Biochemist: The target is proteasome assembly chaperone 3 from Auxenochlorella protothecoides: MGDGPESFPVRSRSLKISIQSEPADVFVSRYTDRVLVVISQLASFGTVLSTQREQVLGRGSTFKVDTLLGDRANPMPELCARQLAQSAADAGCDLPLLICLGLRPSAATLAGMRELLDAVAQHNIW

The starting design is a 63-residue minibinder: MSEEEKEALKEAERIAKAGEENPEDAAVQMYDLSEKYEKKGKNKVAEVYDEQLDKFAKEVAAQ

Structure prediction before any mutation:
Amino acid sequence: MGDGPESFPVRSRSLKISIQSEPADVFVSRYTDRVLVVISQLASFGTVLSTQREQVLGRGSTFKVDTLLGDRANPMPELCARQLAQSAADAGCDLPLLICLGLRPSAATLAGMRELLDAVAQHNIW
Amino acid sequence: MSEEEKEALKEAERIAKAGEENPEDAAVQMYDLSEKYEKKGKNKVAEVYDEQLDKFAKEVAAQ
């Protein structure tokens, strides 16, 4: 039995990165209809968001981001999710994302978000 | 602070004020402007947008 295609192979990756000098676990799992992305420094999911590509007639694509759990007033998790969706799309992944961010307060900043995005791009987790 | 940095600060403050009803849109605008100037090699201008974005996000989250 080789590694040939199956009906629904689950592809997953896990790795450790550093965000604002603290370790973060990254878990990515691809399903038929979406990709689950977990980025955790804490033992909770923190903020849960979904992204979906939207097409605007005569223009390029954009992303609809919804906060499913967490503080909807805080714009940073939604910005992060949008940038993760863009990174996935740049790597050829057009599936909706389900994103769980469990970041320490020191990492829940623009600087922390940029480190996270750089690491995601560097490791090409998609 | 250079003249270009002062113009960026004024623009970031305008975006933040206009974005009180839609904080996500304001955050996206400031982020995109920071990326734009970073690609032009104007890192000091990009930093103005980054700092204003962080400030805005904290102010909104505190409400």

Where do they meet?

Structural biologist: The binder's second and third helices lie against a mostly helical site. The target offers nonpolar Pro75, Met76, Leu79, Leu110 and Met113, along with polar Gln83 and charged Glu78, Arg82 and Arg114. All structures and effects here are computed, not measured. Each mutant is built on and compared with the template, the best design so far.

Biochemist: Ala27, in the binder's second helix, rests on target Pro75. Does A27E give the target a stronger partner?

Structural biologist: No, a far weaker one is predicted, with no reliable placement on the target. Glutamate probably brings too much bulk and charge against a nonpolar ring.

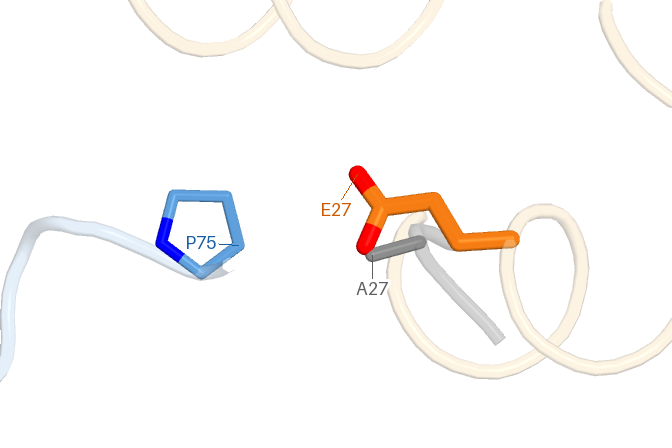
A27E beside target Pro75, with the old side chain gray, the new one orange and target residues blue. Each close-up shows one of several predicted models, with close polar atoms joined by dashes; the description keeps to bonds found in a majority of the models.

Biochemist: Binder Glu24 lies against target Glu78, a like charge, while binder Tyr31 touches target Leu79, Gln83, Leu110 and Met113. Is E24M with Y31H worth it?

Structural biologist: Probably not. Predicted binding falls steeply, and the docking becomes uncertain. Histidine may cover that largely nonpolar patch poorly, but the two swaps can't be judged separately.

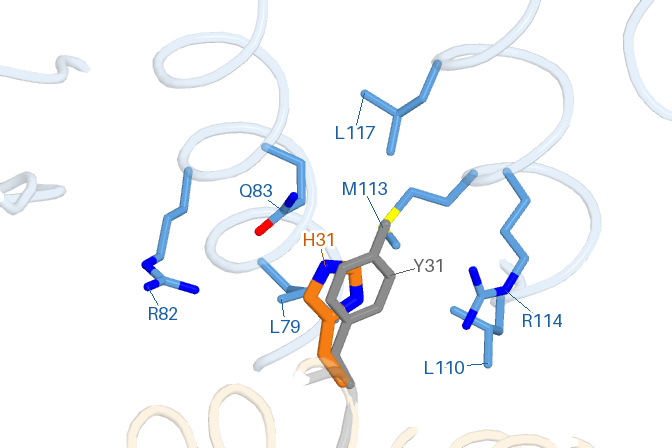
Y31H, laid onto the template's pose, with target Leu79, Gln83, Leu110 and Met113.

Biochemist: Binder Glu35 forms a salt bridge with target Arg114, and binder Ala61, in the third helix, grazes target Asn74. How does E35Q with A61V change binding?

Structural biologist: It erodes predicted binding badly, leaving no convincing complex. Glutamine lacks the charge for the bridge, though the bulkier valine could also contribute.

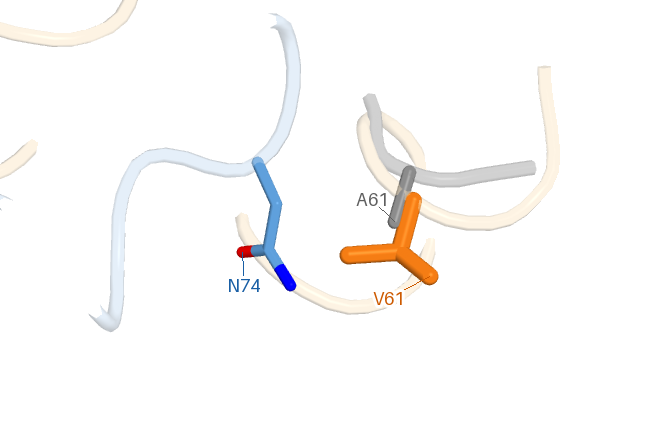
A61V, laid onto the template's pose, near target Asn74.

Biochemist: Binder Ala27 sits on target Pro75, and binder Asp32 pairs with target Arg82. Does A27D with D32L leave affinity intact?

Structural biologist: No, predicted affinity drops sharply and the binder's position is unclear. One swap puts an acid by the proline again and the other removes a salt bridge, so either could be responsible.

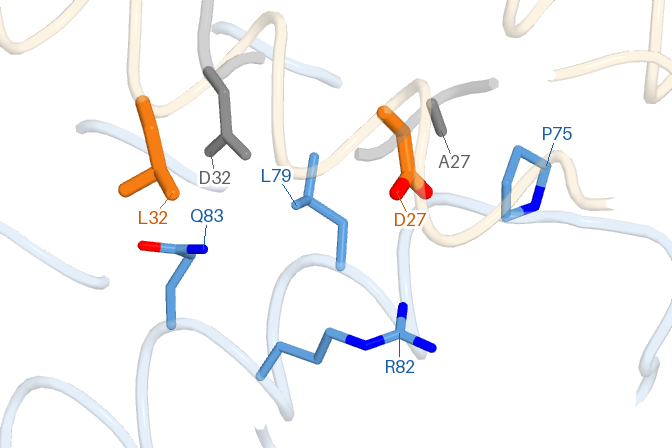
A27D and D32L with target Pro75, Leu79, Arg82 and Gln83.

Biochemist: Does A27I, at that same contact with target Pro75, make a better binder?

Structural biologist: No, a worse one in the prediction, though less drastically than with glutamate. Isoleucine touches target Pro75 and Leu79, but binder Pro23 loses its own contact with Pro75. I infer that space is tight here, even for a nonpolar side chain.

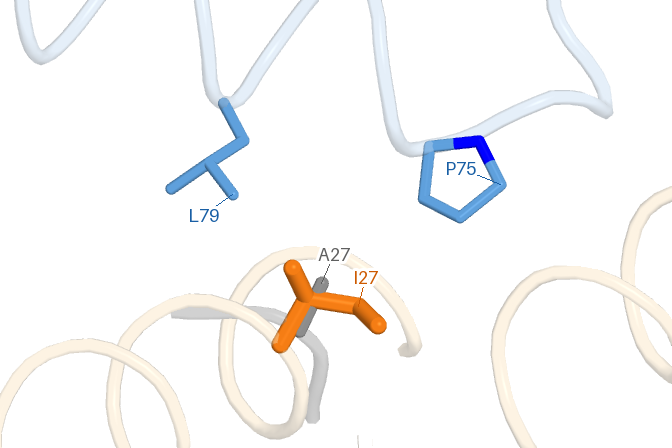
A27I with target Pro75 and Leu79.

Biochemist: Binder Tyr31 covers the patch around target Leu79, and binder Asp54 hydrogen-bonds to the backbone of target Leu110. With Y31L and D54E, should we expect improvement?

Structural biologist: No, expect a large decline, with no dependable arrangement of the pair. Leucine lacks the ring's broad face and glutamate may overshoot the backbone, but their shares are unknown.

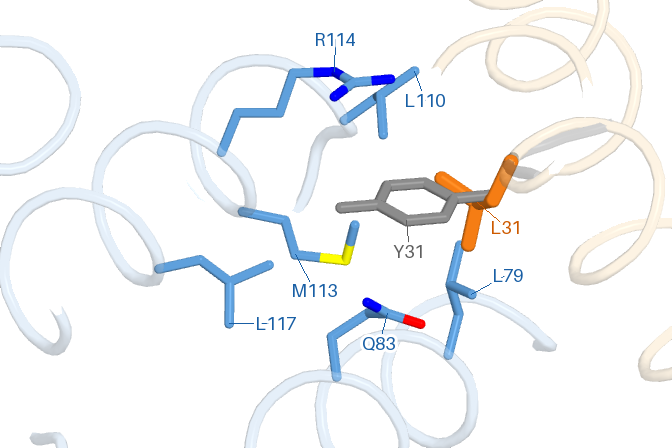
Y31L, laid onto the template's pose, with target Leu79, Gln83, Leu110 and Met113.

Biochemist: Binder Asp50 touches target Leu110 and bridges to Arg114. Could you check whether D50W gives a stronger partner?

Structural biologist: It comes out much weaker in the prediction, without a settled pose. Tryptophan can't make the salt bridge, and its large ring may not fit where a short acid does.

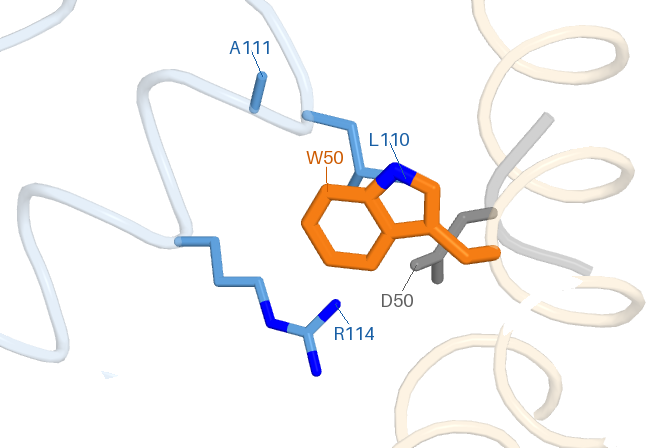
D50W with target Leu110, Ala111 and Arg114.

Biochemist: Binder Ser34 hydrogen-bonds to target Arg114. I'm thinking about S34G. Worth it?

Structural biologist: Probably not, as binding is predicted to fall. Glycine makes no lasting contact with the target. Losing the hydroxyl is the likely cost, and glycine also tends to loosen helices.

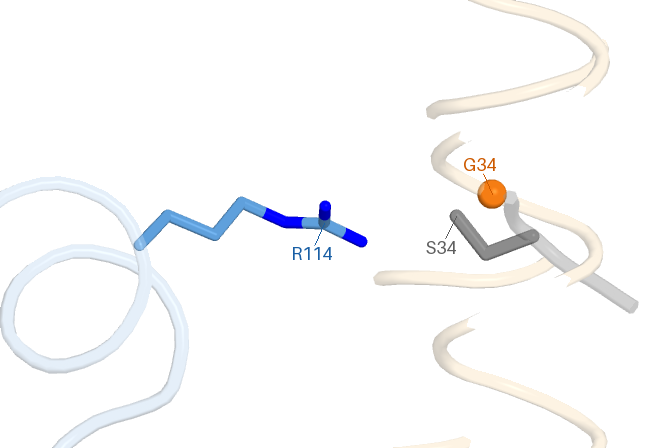
S34G beside target Arg114.

Biochemist: Binder Pro23 leans on target Pro75, and binder Ala61 just brushes target Asn74. Briefly, what does P23F with A61N do?

Structural biologist: It greatly weakens modelled binding, and no trustworthy pose emerges. Both side chains grow, so crowding is plausible, but I can't assign it to either.

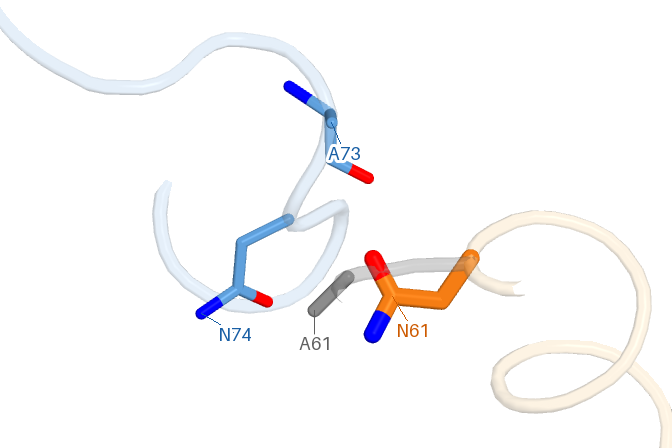
A61N with target Ala73 and Asn74.

Biochemist: Back to binder Glu24, against target Glu78. Does E24L leave affinity intact?

Structural biologist: Predicted affinity actually increases by a wide margin, so this becomes the template. Leu24 nestles against target Val65, Glu78 and Leu79. It probably helps both by removing charge repulsion and by adding nonpolar packing, despite lost contacts from binder Ala27 to target Pro75 and binder Ala57 to target Met76. The earlier methionine also removed the charge, but came with Y31H, which may have masked a benefit.

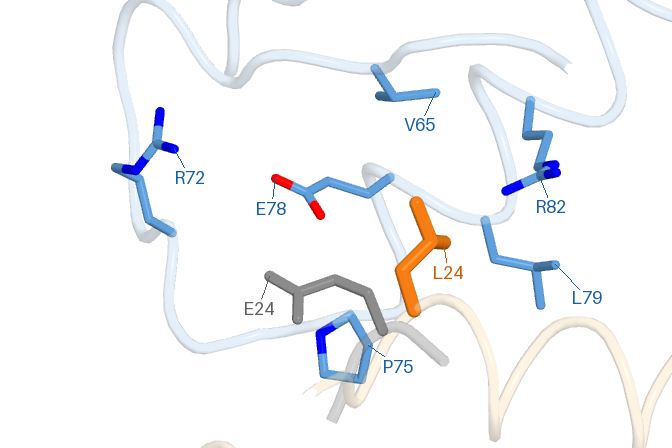
E24L with target Val65, Pro75, Glu78 and Leu79.

Biochemist: Binder Tyr31 now also touches target Arg114, the hydrogen-bond partner of binder Ser34. Does Y31F with S34E make a better binder?

Structural biologist: No, a far worse one is predicted. Yet phenylalanine keeps all the tyrosine's neighbors, and Glu34 lies against target Arg114 and forms a salt bridge. The contacts don't explain the loss. Either missing hydroxyl might matter, or a further acid might crowd the arginine.

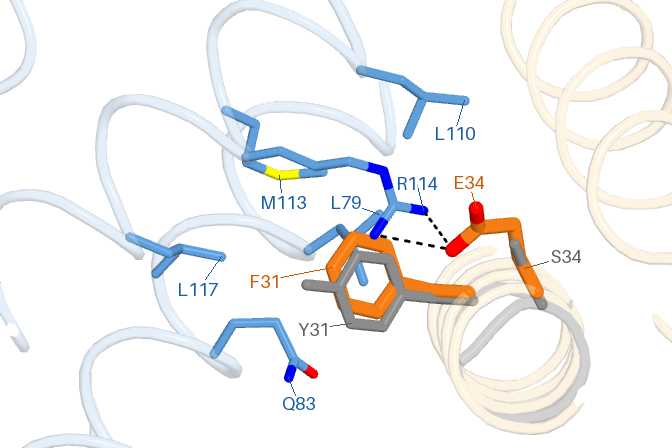
Y31F and S34E with target Leu79, Gln83, Leu110, Met113 and Arg114.

Biochemist: Binder Glu35 pairs with target Arg114, and binder Ala57 rests on target Pro75. If we introduce E35K and A57F, should the binder improve?

Structural biologist: No, expect a steep decline, with the docking left in doubt. Lysine would face a like charge and phenylalanine may be too large beside the proline. Either might be enough.

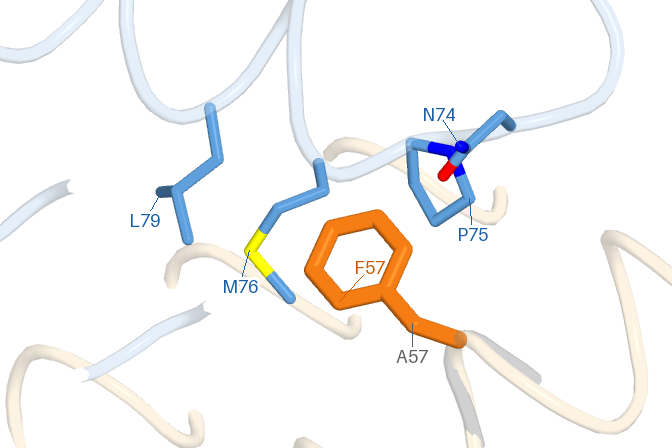
A57F, laid onto the template's pose, with target Asn74, Pro75, Met76 and Leu79.

Biochemist: Binder Leu24 and Tyr31 both touch target Leu79, among other residues. Does L24N with Y31D give the target a stronger partner?

Structural biologist: No, the computed binding is far weaker and no clear complex appears. Two small polar groups replace the side chains covering nonpolar surface, which probably strips away much of the packing.

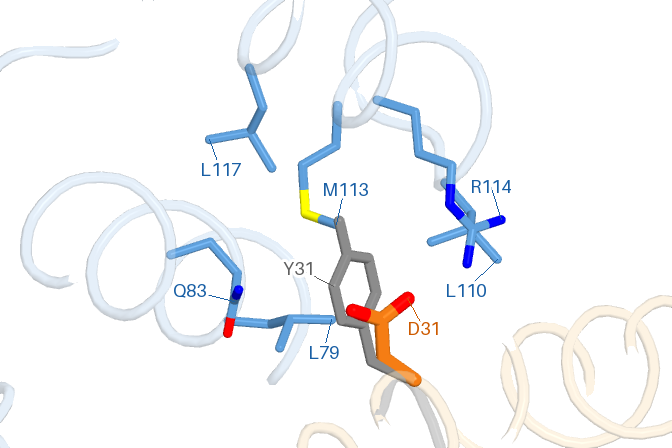
Y31D, laid onto the template's pose, with target Leu79, Leu110, Met113 and Arg114.

Biochemist: Is D50P worth it, where the binder's aspartate meets target Leu110 and Arg114?

Structural biologist: Probably not. A large loss is predicted, and the binder has no secure placement. Like tryptophan, proline gives up the salt bridge, which suggests the acid matters. It may also distort the third helix.

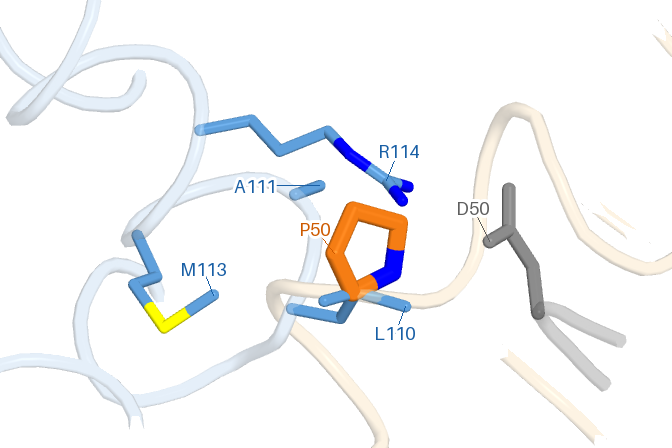
D50P, laid onto the template's pose, with target Leu110, Ala111, Met113 and Arg114.

Biochemist: Binder Asp25 has no persistent target contact, and binder Val60 touches target Pro75. How does D25E with V60K change binding?

Structural biologist: It boosts predicted binding, and both swaps join the template. Glu25 still makes no regular contact, while Lys60 stays on target Pro75, presumably through its hydrocarbon stem. Binder Phe56 now reaches Pro75 too, and binder Ala57 regains target Met76. The third helix may sit more snugly, but neither swap alone can take the credit.

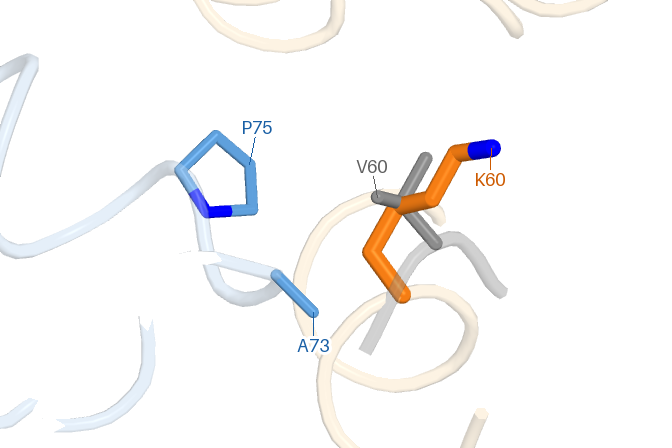
V60K with target Ala73 and Pro75.

Biochemist: Binder Asp54 holds the backbone of target Leu110 by a hydrogen bond. Does D54E alone leave affinity intact?

Structural biologist: No, predicted affinity drops heavily. The binder shifts position, and Glu54 finds no steady partner. The charge is unchanged, so the hydrogen bond probably depends on aspartate's shorter reach. That could also account for the earlier loss with Y31L and D54E.

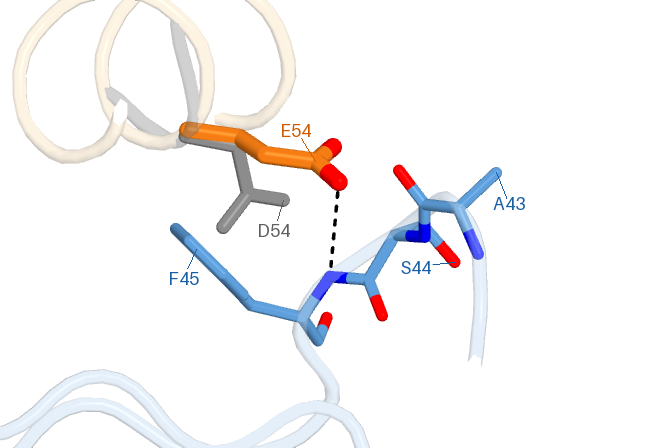
D54E, with the old binder laid onto the new pose, near target Ala43, Ser44 and Phe45.

Biochemist: Which design is best overall?

Structural biologist: The one carrying E24L, D25E and V60K, with a confidently modelled interface and far better predicted binding than the start: MSEEEKEALKEAERIAKAGEENPLEAAVQMYDLSEKYEKKGKNKVAEVYDEQLDKFAKEKAAQ

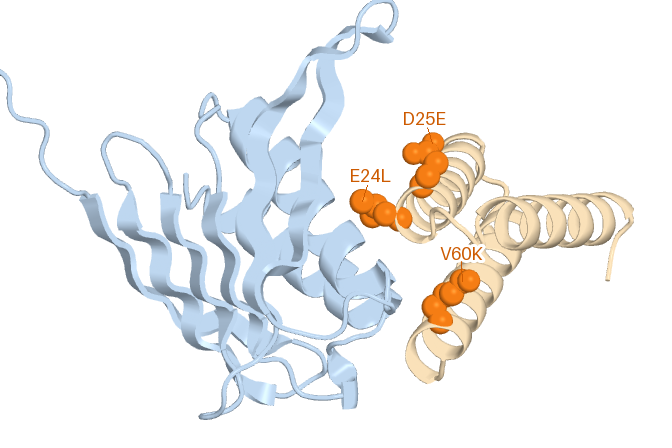
The final complex, with the target pale blue, the binder pale orange and side chains that differ from the start as orange spheres.

Biochemist: So what does this target want from a binder?

Structural biologist: The predictions favor nonpolar packing combined with precisely sized polar contacts. The clearest gain is leucine at binder position 24, against target Val65, Glu78 and Leu79. Binder Tyr31 spans the patch from target Leu79 to Arg114 and seems worth keeping, although it is only ever changed alongside another residue. Target Pro75 is surrounded by binder Pro23, Phe56, Ala57 and Lys60, and nearby binder position 27 does best as a small alanine.

On the polar side, they favor binder Ser34, Glu35 and Asp50 around target Arg114, with the best evidence for the serine and aspartate, and a short Asp54 at the backbone of target Leu110. They argue against an acid at binder position 24, bulk or charge at 27, glycine at 34, losing the acid at 50 and lengthening the one at 54. Less certainly, since these swaps come in pairs, they discourage enlarging binder residues 23, 57 or 61 and giving up the acid at 35.